Scientist: How does a nanobody grip a site where greasy side chains, charged residues and bare backbone lie side by side? The target is a DUF5666 domain-containing protein from an unclassified candidate division NC10 bacterium, possibly just one domain of it.

The target sequence is: MQTSRQVMGMVTSVDLEAGHVRVKEDDASFCTLCCGGETHIFGEEEPLVLGGLQPGDYVRSECVTAEDGRLVASKIVLLRPAWRILESPEM

The starting nanobody is: QVQLQESGGGLVQAGGSLRLSCAASGSISSNFFLGWYRQAPGKQRELVAVIGQGHTHYADSVKGRFTISRDNAKNTVYLQMDSLRPEDTAVYYCNAIDVLNLKKSYWGQGTQVTVSS

Here is the predicted structure of the unmutated complex.
Amino acid sequence: MQTSRQVMGMVTSVDLEAGHVRVKEDDASFCTLCCGGETHIFGEEEPLVLGGLQPGDYVRSECVTAEDGRLVASKIVLLRPAWRILESPEM
Amino acid sequence: QVQLQESGGGLVQAGGSLRLSCAASGSISSNFFLGWYRQAPGKQRELVAVIGQGHTHYADSVKGRFTISRDNAKNTVYLQMDSLRPEDTAVYYCNAIDVLNLKKSYWGQGTQVTVSS
């Protein structure tokens, strides 16, 4: 039985060919989310495809650990798009 | 080290168009957002438009009138401004910022846009 694992952090890269999203977690560790056709990605107002994510996006993902140790994402939620960092008055 | 140089500002009548250019020199990685900010007299600098890895975002006040684009071969970002209004009058600044390391932020010196009625 595979158990759910939650990953939360900032996207550092998106590899569309491989279906990989690399995330820097709040403790500065890195993980790679393996994404496929079963992965549901939720934007602020509507669903996204994988190409709708970019470096700087802050996300939360529900994953399971596969038998080979890979993190397979079932769900990715966009919590803060990267461009909102640039709208801050403190910019 | 990145240096940014704006051009294309000037005086234009309301309803007119201008195209701003920002040439970047130096190394810009894929983590950089390139963008345009503006500042009118007595107001705070505000975001106009940004472009990342092909993803764009516009301030509500310019949506449908302004278009940001990027030419990676020329290392240049553009702002096409159509249907200009007097309230668009401001100094426009080009900005490049690494969203994964916000200390890496670079600004141009600005170009004046004046829209007369």

Colleague: It has to cover nonpolar surface without burying polar groups unpartnered. Every structure and binding effect here is computed rather than measured. Numbering runs sequentially along each chain, not by an antibody scheme.

Scientist: Take G54R in the binder's CDR2, where the glycine has no steady contact with the target.

Colleague: Predicted affinity is about the same. The arginine only grazes the target's L16, G51 and L53, and binder Q53 loses its packing on target P55. There seems to be room here but little to gain, so the starting design stays.

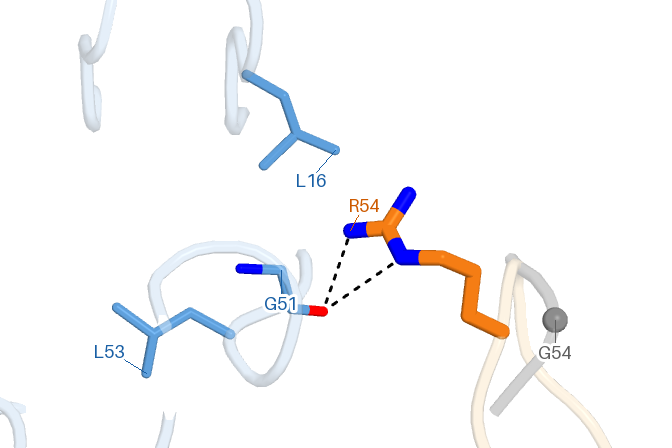
G54R near target L16, G51 and L53, with the old side chain gray, the new one orange and target residues blue. Dashes in these pictures mark polar contacts in a single prediction; the text counts only contacts that most of the models share.

Scientist: What about V50G and G52E in CDR2, with L102W in CDR3? V50 rests on the target's L86, G52 brushes its Q54, and L102 lies against its I85.

Colleague: Predicted binding is far weaker than for the start, and no reliable pose emerges. Removing a nonpolar contact and adding bulk elsewhere could each hurt, but the effects can't be separated.

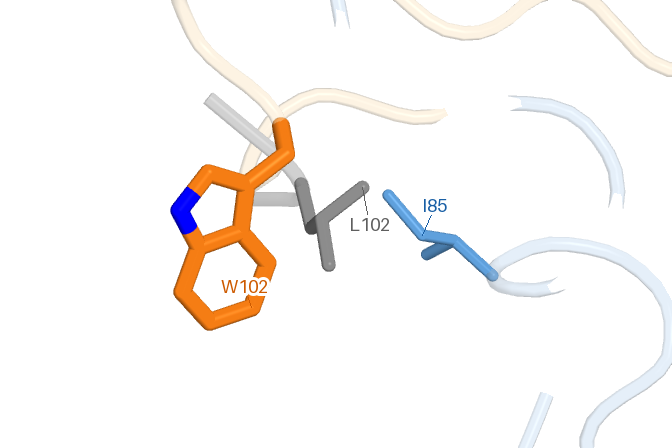
L102W beside target I85, with the variant laid onto the earlier design's pose.

Scientist: And F33T, Q53L and H57I? F33 in CDR1 covers target Q54, A82 and L86, while in CDR2, Q53 meets target P55 and H57 meets target W83.

Colleague: That variant is a much poorer predicted binder, with no dependable placement on the target. Two rings give way to smaller branched side chains, which plausibly cover less surface, though no single substitution can be blamed.

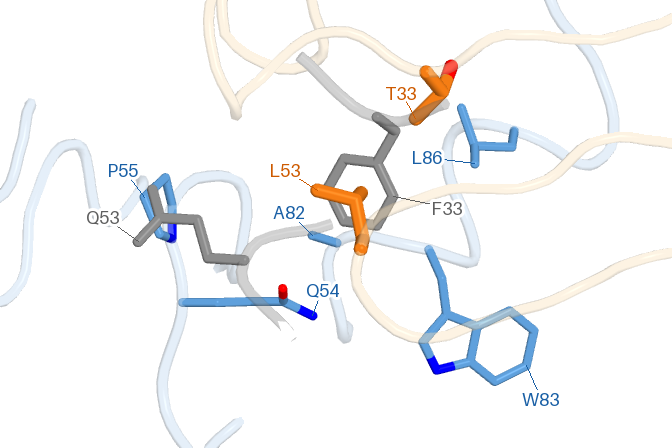
F33T and Q53L with target Q54, P55, A82, W83 and L86.

Scientist: Suppose V50G comes with H57W and L100Q. V50 and H57 touch target L86 and W83, and L100 in CDR3 sits on the target's strand residues M10 and T12.

Colleague: Predicted affinity is lower, and the pose is uncertain. Trimming the valine and making the leucine polar may both cost hydrophobic burial. This says little about the tryptophan on its own.

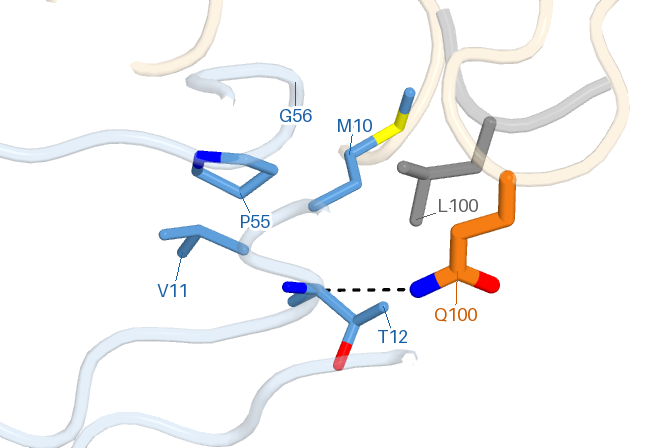
L100Q with target M10, V11, T12, P55 and G56.

Scientist: How does V50I do alone, given the valine's contact with target L86?

Colleague: Predicted binding hardly changes. Isoleucine keeps L86 and reaches target W83, while binder L102 slips off target I85. The gain and loss may offset each other, and valine is retained.

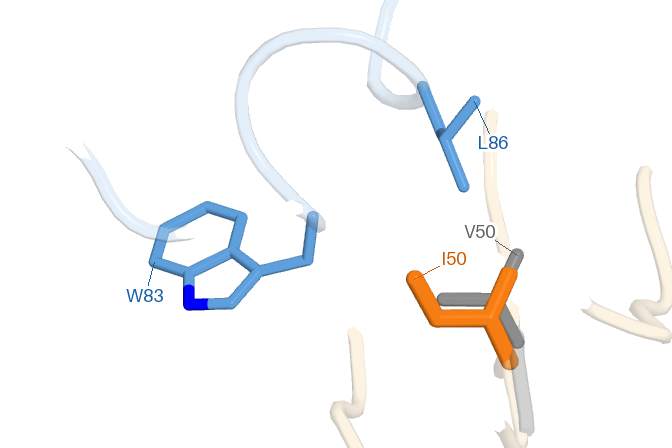
V50I beside target W83 and L86.

Scientist: Consider F33K, H57R and I97L. F33 lies on target Q54, A82 and L86, H57 on W83, and I97 in CDR3 on L86 and M91.

Colleague: Together they are predicted to impair binding severely, and the complex has no trustworthy pose. Placing positive charges against a largely nonpolar helical surface could be costly, but that is an inference about the combination.

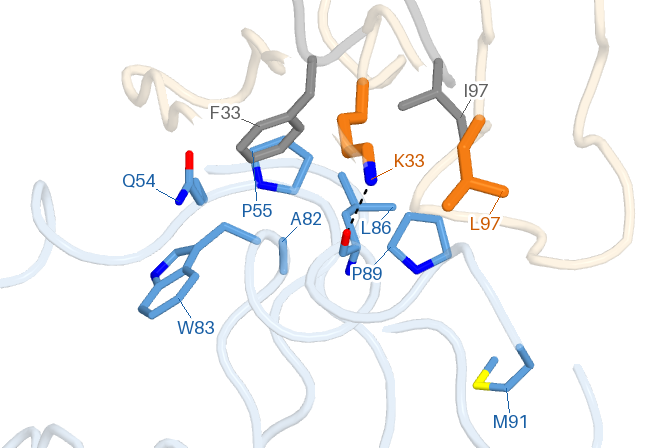
F33K and I97L with target residues including A82, W83, L86 and M91.

Scientist: What if H57K is the only substitution, replacing the ring that leans on target W83?

Colleague: The variant is expected to be a weaker binder. Lysine still packs on W83, and binder F33 now does too, so lost contacts don't explain it. Perhaps the compact histidine ring fits the indole better than a flexible, charged chain.

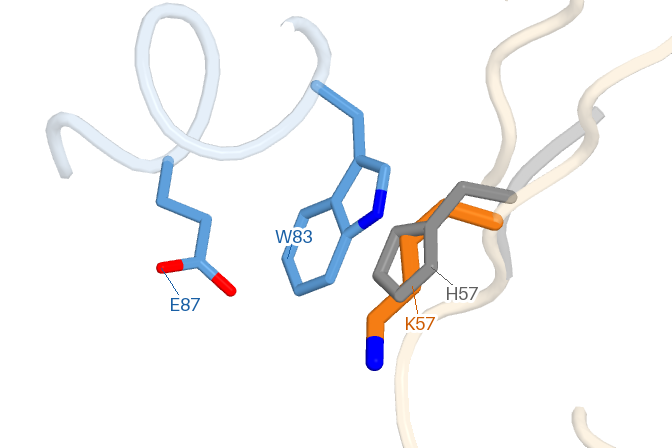
H57K near target W83 and E87.

Scientist: Now V50T, L100D and L102F. The old residues touch target L86, the M10 and T12 pair, and I85, respectively.

Colleague: Predicted binding is weaker than for the start. Threonine keeps L86, and phenylalanine spreads over target M10, G56 and I85, but aspartate makes no lasting contact. A short, charged side chain probably can't replace leucine on that strand, although the other substitutions may contribute.

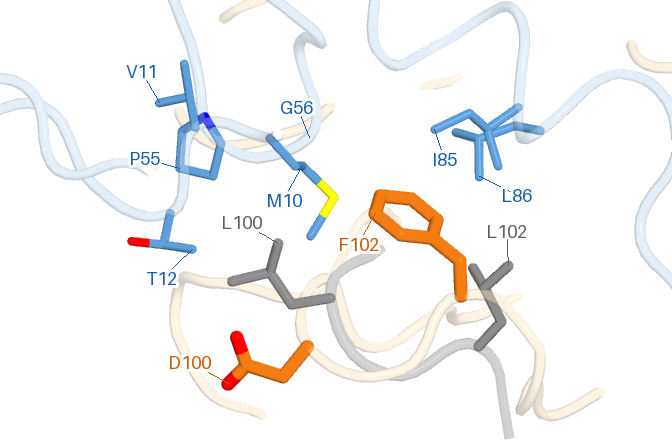
L102F and L100D with target residues including M10, T12, G56 and I85.

Scientist: How about N31D in CDR1, with Q53N and H57T? N31 skims target T12 and P55, Q53 packs against P55, and H57 against W83.

Colleague: Predicted affinity is much lower, with no convincing pose to inspect. Replacing H57 is suspect, given the lysine result, but the new charge at binder position 31 or the shorter amide could matter too.

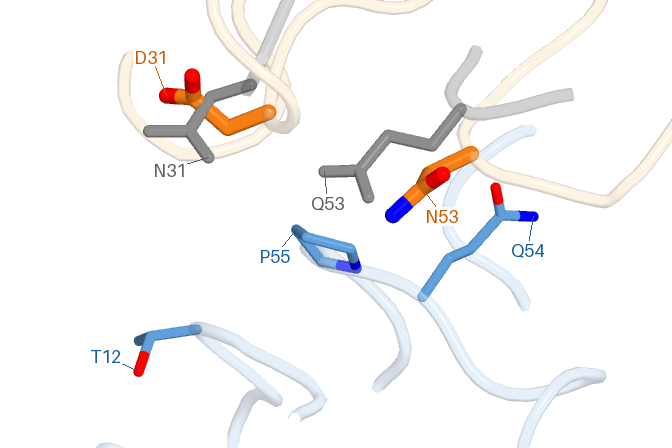
Q53N and N31D near target T12, Q54 and P55.

Scientist: And F33E, G52N and L100M? F33 contacts target Q54, A82 and L86, G52 is just within reach of Q54, and L100 covers M10 and T12.

Colleague: This is a far poorer predicted binder, and its position on the target is unresolved. A carboxylate would be a poor match for A82 and L86, yet the variant doesn't isolate it. The starting design remains the best design so far.

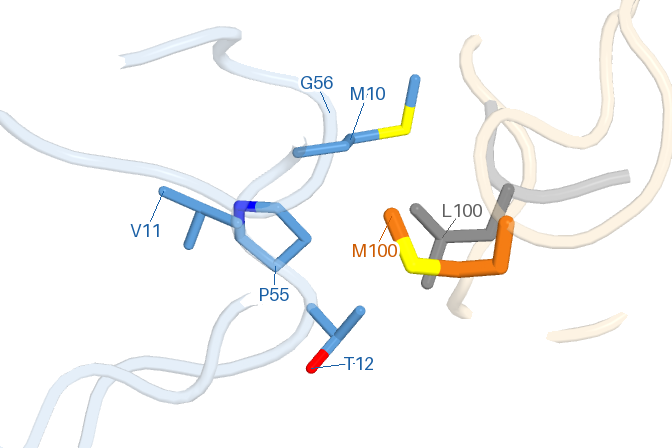
L100M with target M10, V11, T12, P55 and G56.

Scientist: What does L34V do? That CDR1 leucine has no regular contact with the target.

Colleague: It is predicted to improve binding. Valine itself only brushes target L86, but binder F33 gains packing on W83, and framework L47 gains both W83 and L86, while binder Q53 leaves P55. The smaller side chain may let nearby residues settle against the target's helix. This becomes the best design so far.

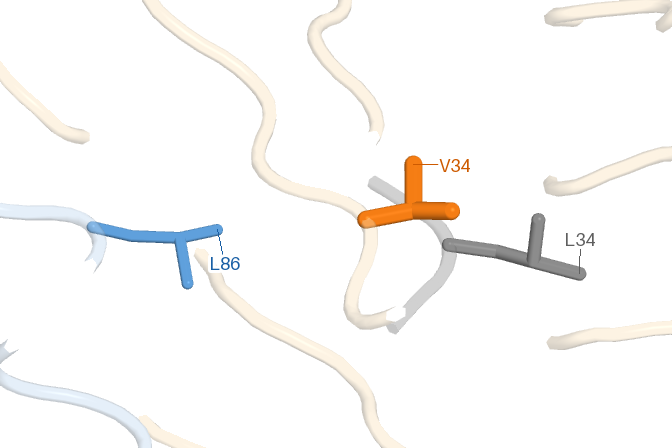
L34V near target L86.

Scientist: On that background, what about S105T in CDR3, where serine lightly touches target E90?

Colleague: Predicted affinity is essentially unchanged. Threonine has no steady contact, while binder K104 picks up target M91. This looks like a minor rearrangement at the rim, and it isn't carried forward.

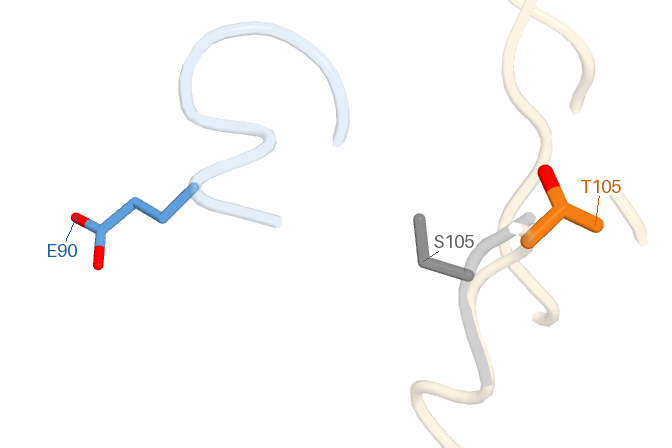
S105T near target E90.

Scientist: Take S29D in CDR1, H55R in CDR2 and D98N in CDR3. Neither S29 nor D98 holds a contact. H55 hydrogen-bonds to the backbone of target G51 and packs on target G52 and Q54.

Colleague: Predicted binding is stronger, and all three join L34V in the best design so far. Arginine bonds to the backbone of target G52, packs on Q54 and forms a salt bridge with target D57. Binder V99 and L100 gain target P55, and framework W107 bonds to the backbone of target E90, though binder L102 loses I85. Arginine is the tempting explanation, since D29 and N98 stay out of contact, but they could act indirectly on the loops.

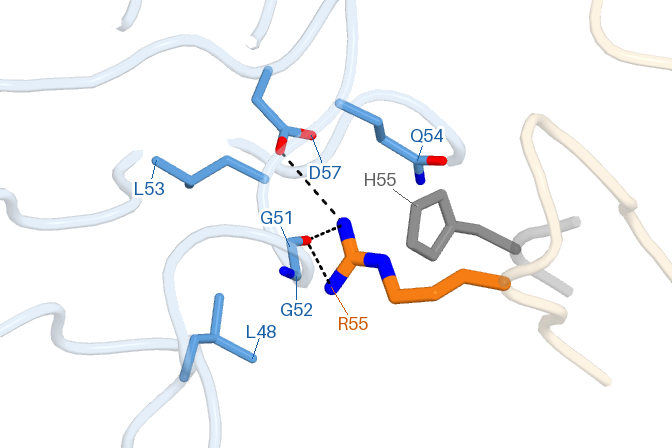
H55R with target L48, G51, G52, L53, Q54 and D57.

Scientist: What about Q53G? In the current design, this glutamine packs on target P55 and its backbone hydrogen-bonds to target Q54.

Colleague: Predicted affinity is higher, so the glycine is carried forward. The backbone bond survives, and binder L102 regains target I85. Binder F33 and R55 stop packing on Q54, and L47 leaves W83, so the contacts alone don't account for the gain. Glycine may let the loop make its bond with less strain.

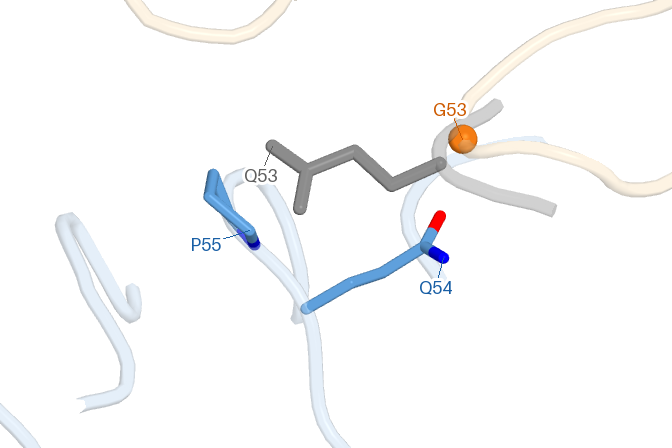
Q53G beside target Q54 and P55.

Scientist: Next door is the binder's G52, which only grazes target Q54. How does G52Q fare?

Colleague: It is expected to be a much weaker binder than the best design so far. Locally it looks attractive: the glutamine packs on Q54, bonds to it through its own backbone, and bonds to the backbone of target P55. Binder R55 also gains a salt bridge with target D57. But the pose shifts, and framework Y37 loses its hydrogen bond to the backbone of target L86 and its packing on L86 and P89. The added side chain probably levers the binder away from more valuable contacts.

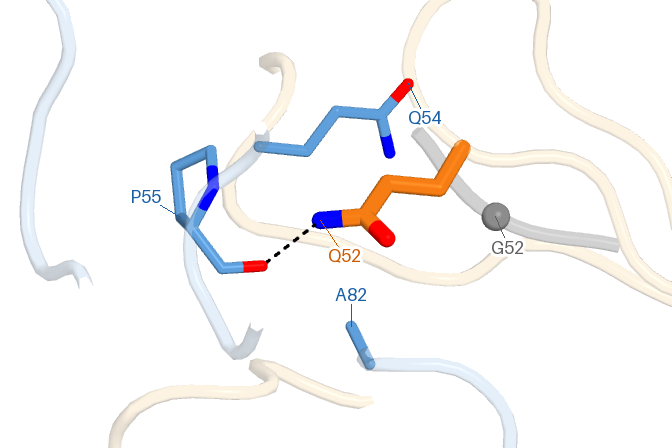
G52Q with target Q54, P55 and A82.

Scientist: And N95L, at the base of CDR3, where asparagine makes only glancing contact with target L86 and P89?

Colleague: Predicted binding is about level. Leucine packs on P89, but binder W107 loses its bond to the backbone of target E90. That may be an even trade, and asparagine stays.

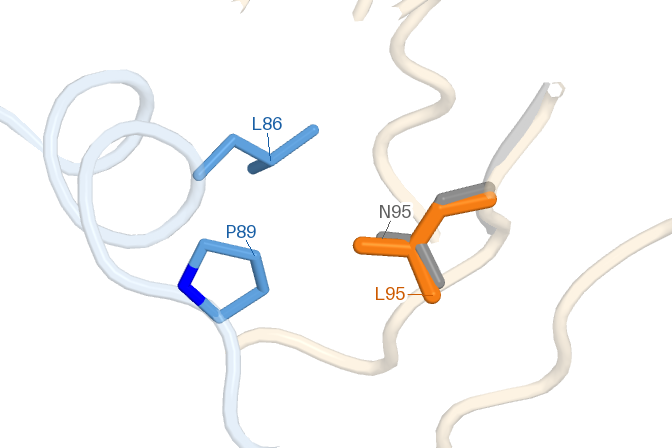
N95L near target L86 and P89.

Scientist: What happens with R55I? At this stage the arginine hydrogen-bonds to the backbone of target G51 and G52.

Colleague: Predicted affinity is lower, so arginine is kept. Isoleucine packs on target W83 but has no side-chain donor for those backbone groups. Histidine and arginine both supply one, which suggests hydrogen bonding is worth more here than extra nonpolar contact.

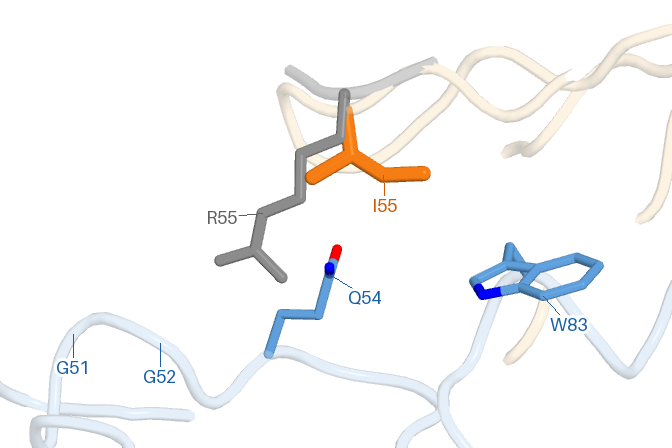
R55I with target G51, G52, Q54 and W83.

Scientist: Suppose N31T, G52Q and I97L come together. N31 brushes target P55, G52 brushes Q54, and I97 rests on L86.

Colleague: The combination is predicted to impair binding greatly. Threonine packs on P55, glutamine engages Q54 and the P55 backbone, and leucine only skims L86. Binder Y37 again loses its hold on target L86 and P89. G52Q alone produces the same loss, making it the likely cause.

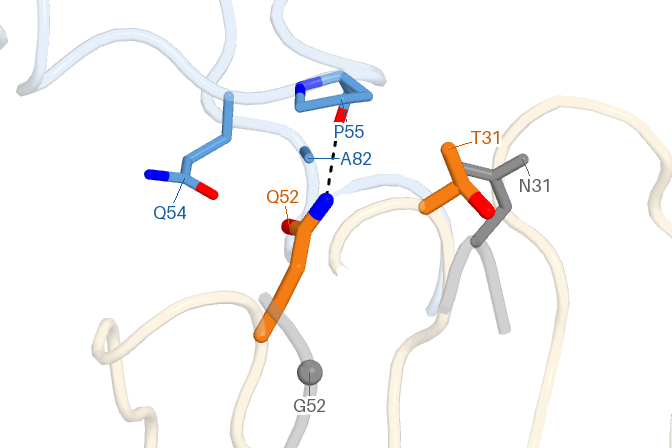
G52Q and N31T with target Q54, P55 and A82.

Scientist: And I97L by itself, replacing the isoleucine on target L86?

Colleague: Predicted affinity is much the same as for the best design so far. Leucine packs on target I85 and L86, binder L47 regains W83, and R55 bonds to target Q54, with no clear net benefit. Either isomer seems to fit, which suggests this substitution isn't the main trouble in the combinations containing it. Isoleucine stays.

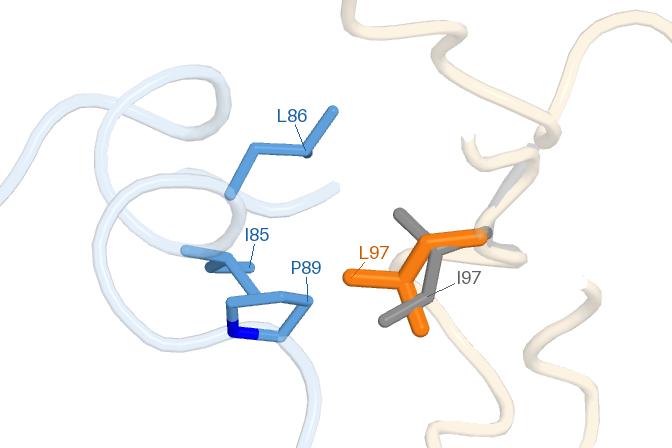
I97L with target I85, L86 and P89.

Scientist: Which design comes out best overall?

Colleague: The one carrying S29D, L34V, Q53G, H55R and D98N. It is a far better predicted binder than the start, with a confidently modeled interface.

Its sequence is: QVQLQESGGGLVQAGGSLRLSCAASGSIDSNFFVGWYRQAPGKQRELVAVIGGGRTHYADSVKGRFTISRDNAKNTVYLQMDSLRPEDTAVYYCNAINVLNLKKSYWGQGTQVTVSS

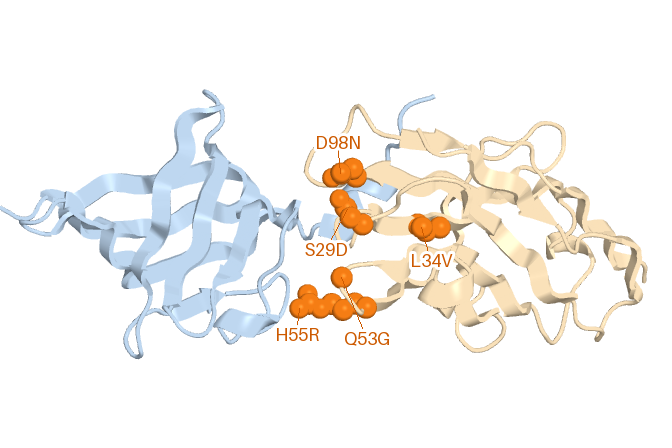
The whole final complex, with the target pale blue, the binder pale orange and side chains that differ from the start as orange spheres.

Scientist: So what does this target want from a binder?

Colleague: The predictions favor nonpolar cover for the target's helical patch of A82, W83, I85 and L86. The binder supplies it with aromatic F33, the H57 ring and aliphatic L47, V50, I97, V99 and L102, while L100 covers target M10, T12 and P55. Valine or isoleucine suits binder position 50, isoleucine or leucine suits 97, and valine is preferred to leucine at 34.

Around that patch, they favor hydrogen bonds involving backbone: binder Y37 to target L86, W107 to E90, and a donor such as R55 to target G51 and G52. They also favor glycine at binder positions 52 and 53, with the backbone of 53 bonding to target Q54.

The substitutions to avoid are glutamine at binder position 52, isoleucine at 55 and lysine at 57. Evidence from combinations also argues, less firmly, against shrinking or charging F33, stripping V50 to glycine, or making L100 polar. Above all, the predictions favor keeping Y37 seated on target L86 and P89 over adding local contacts that displace it.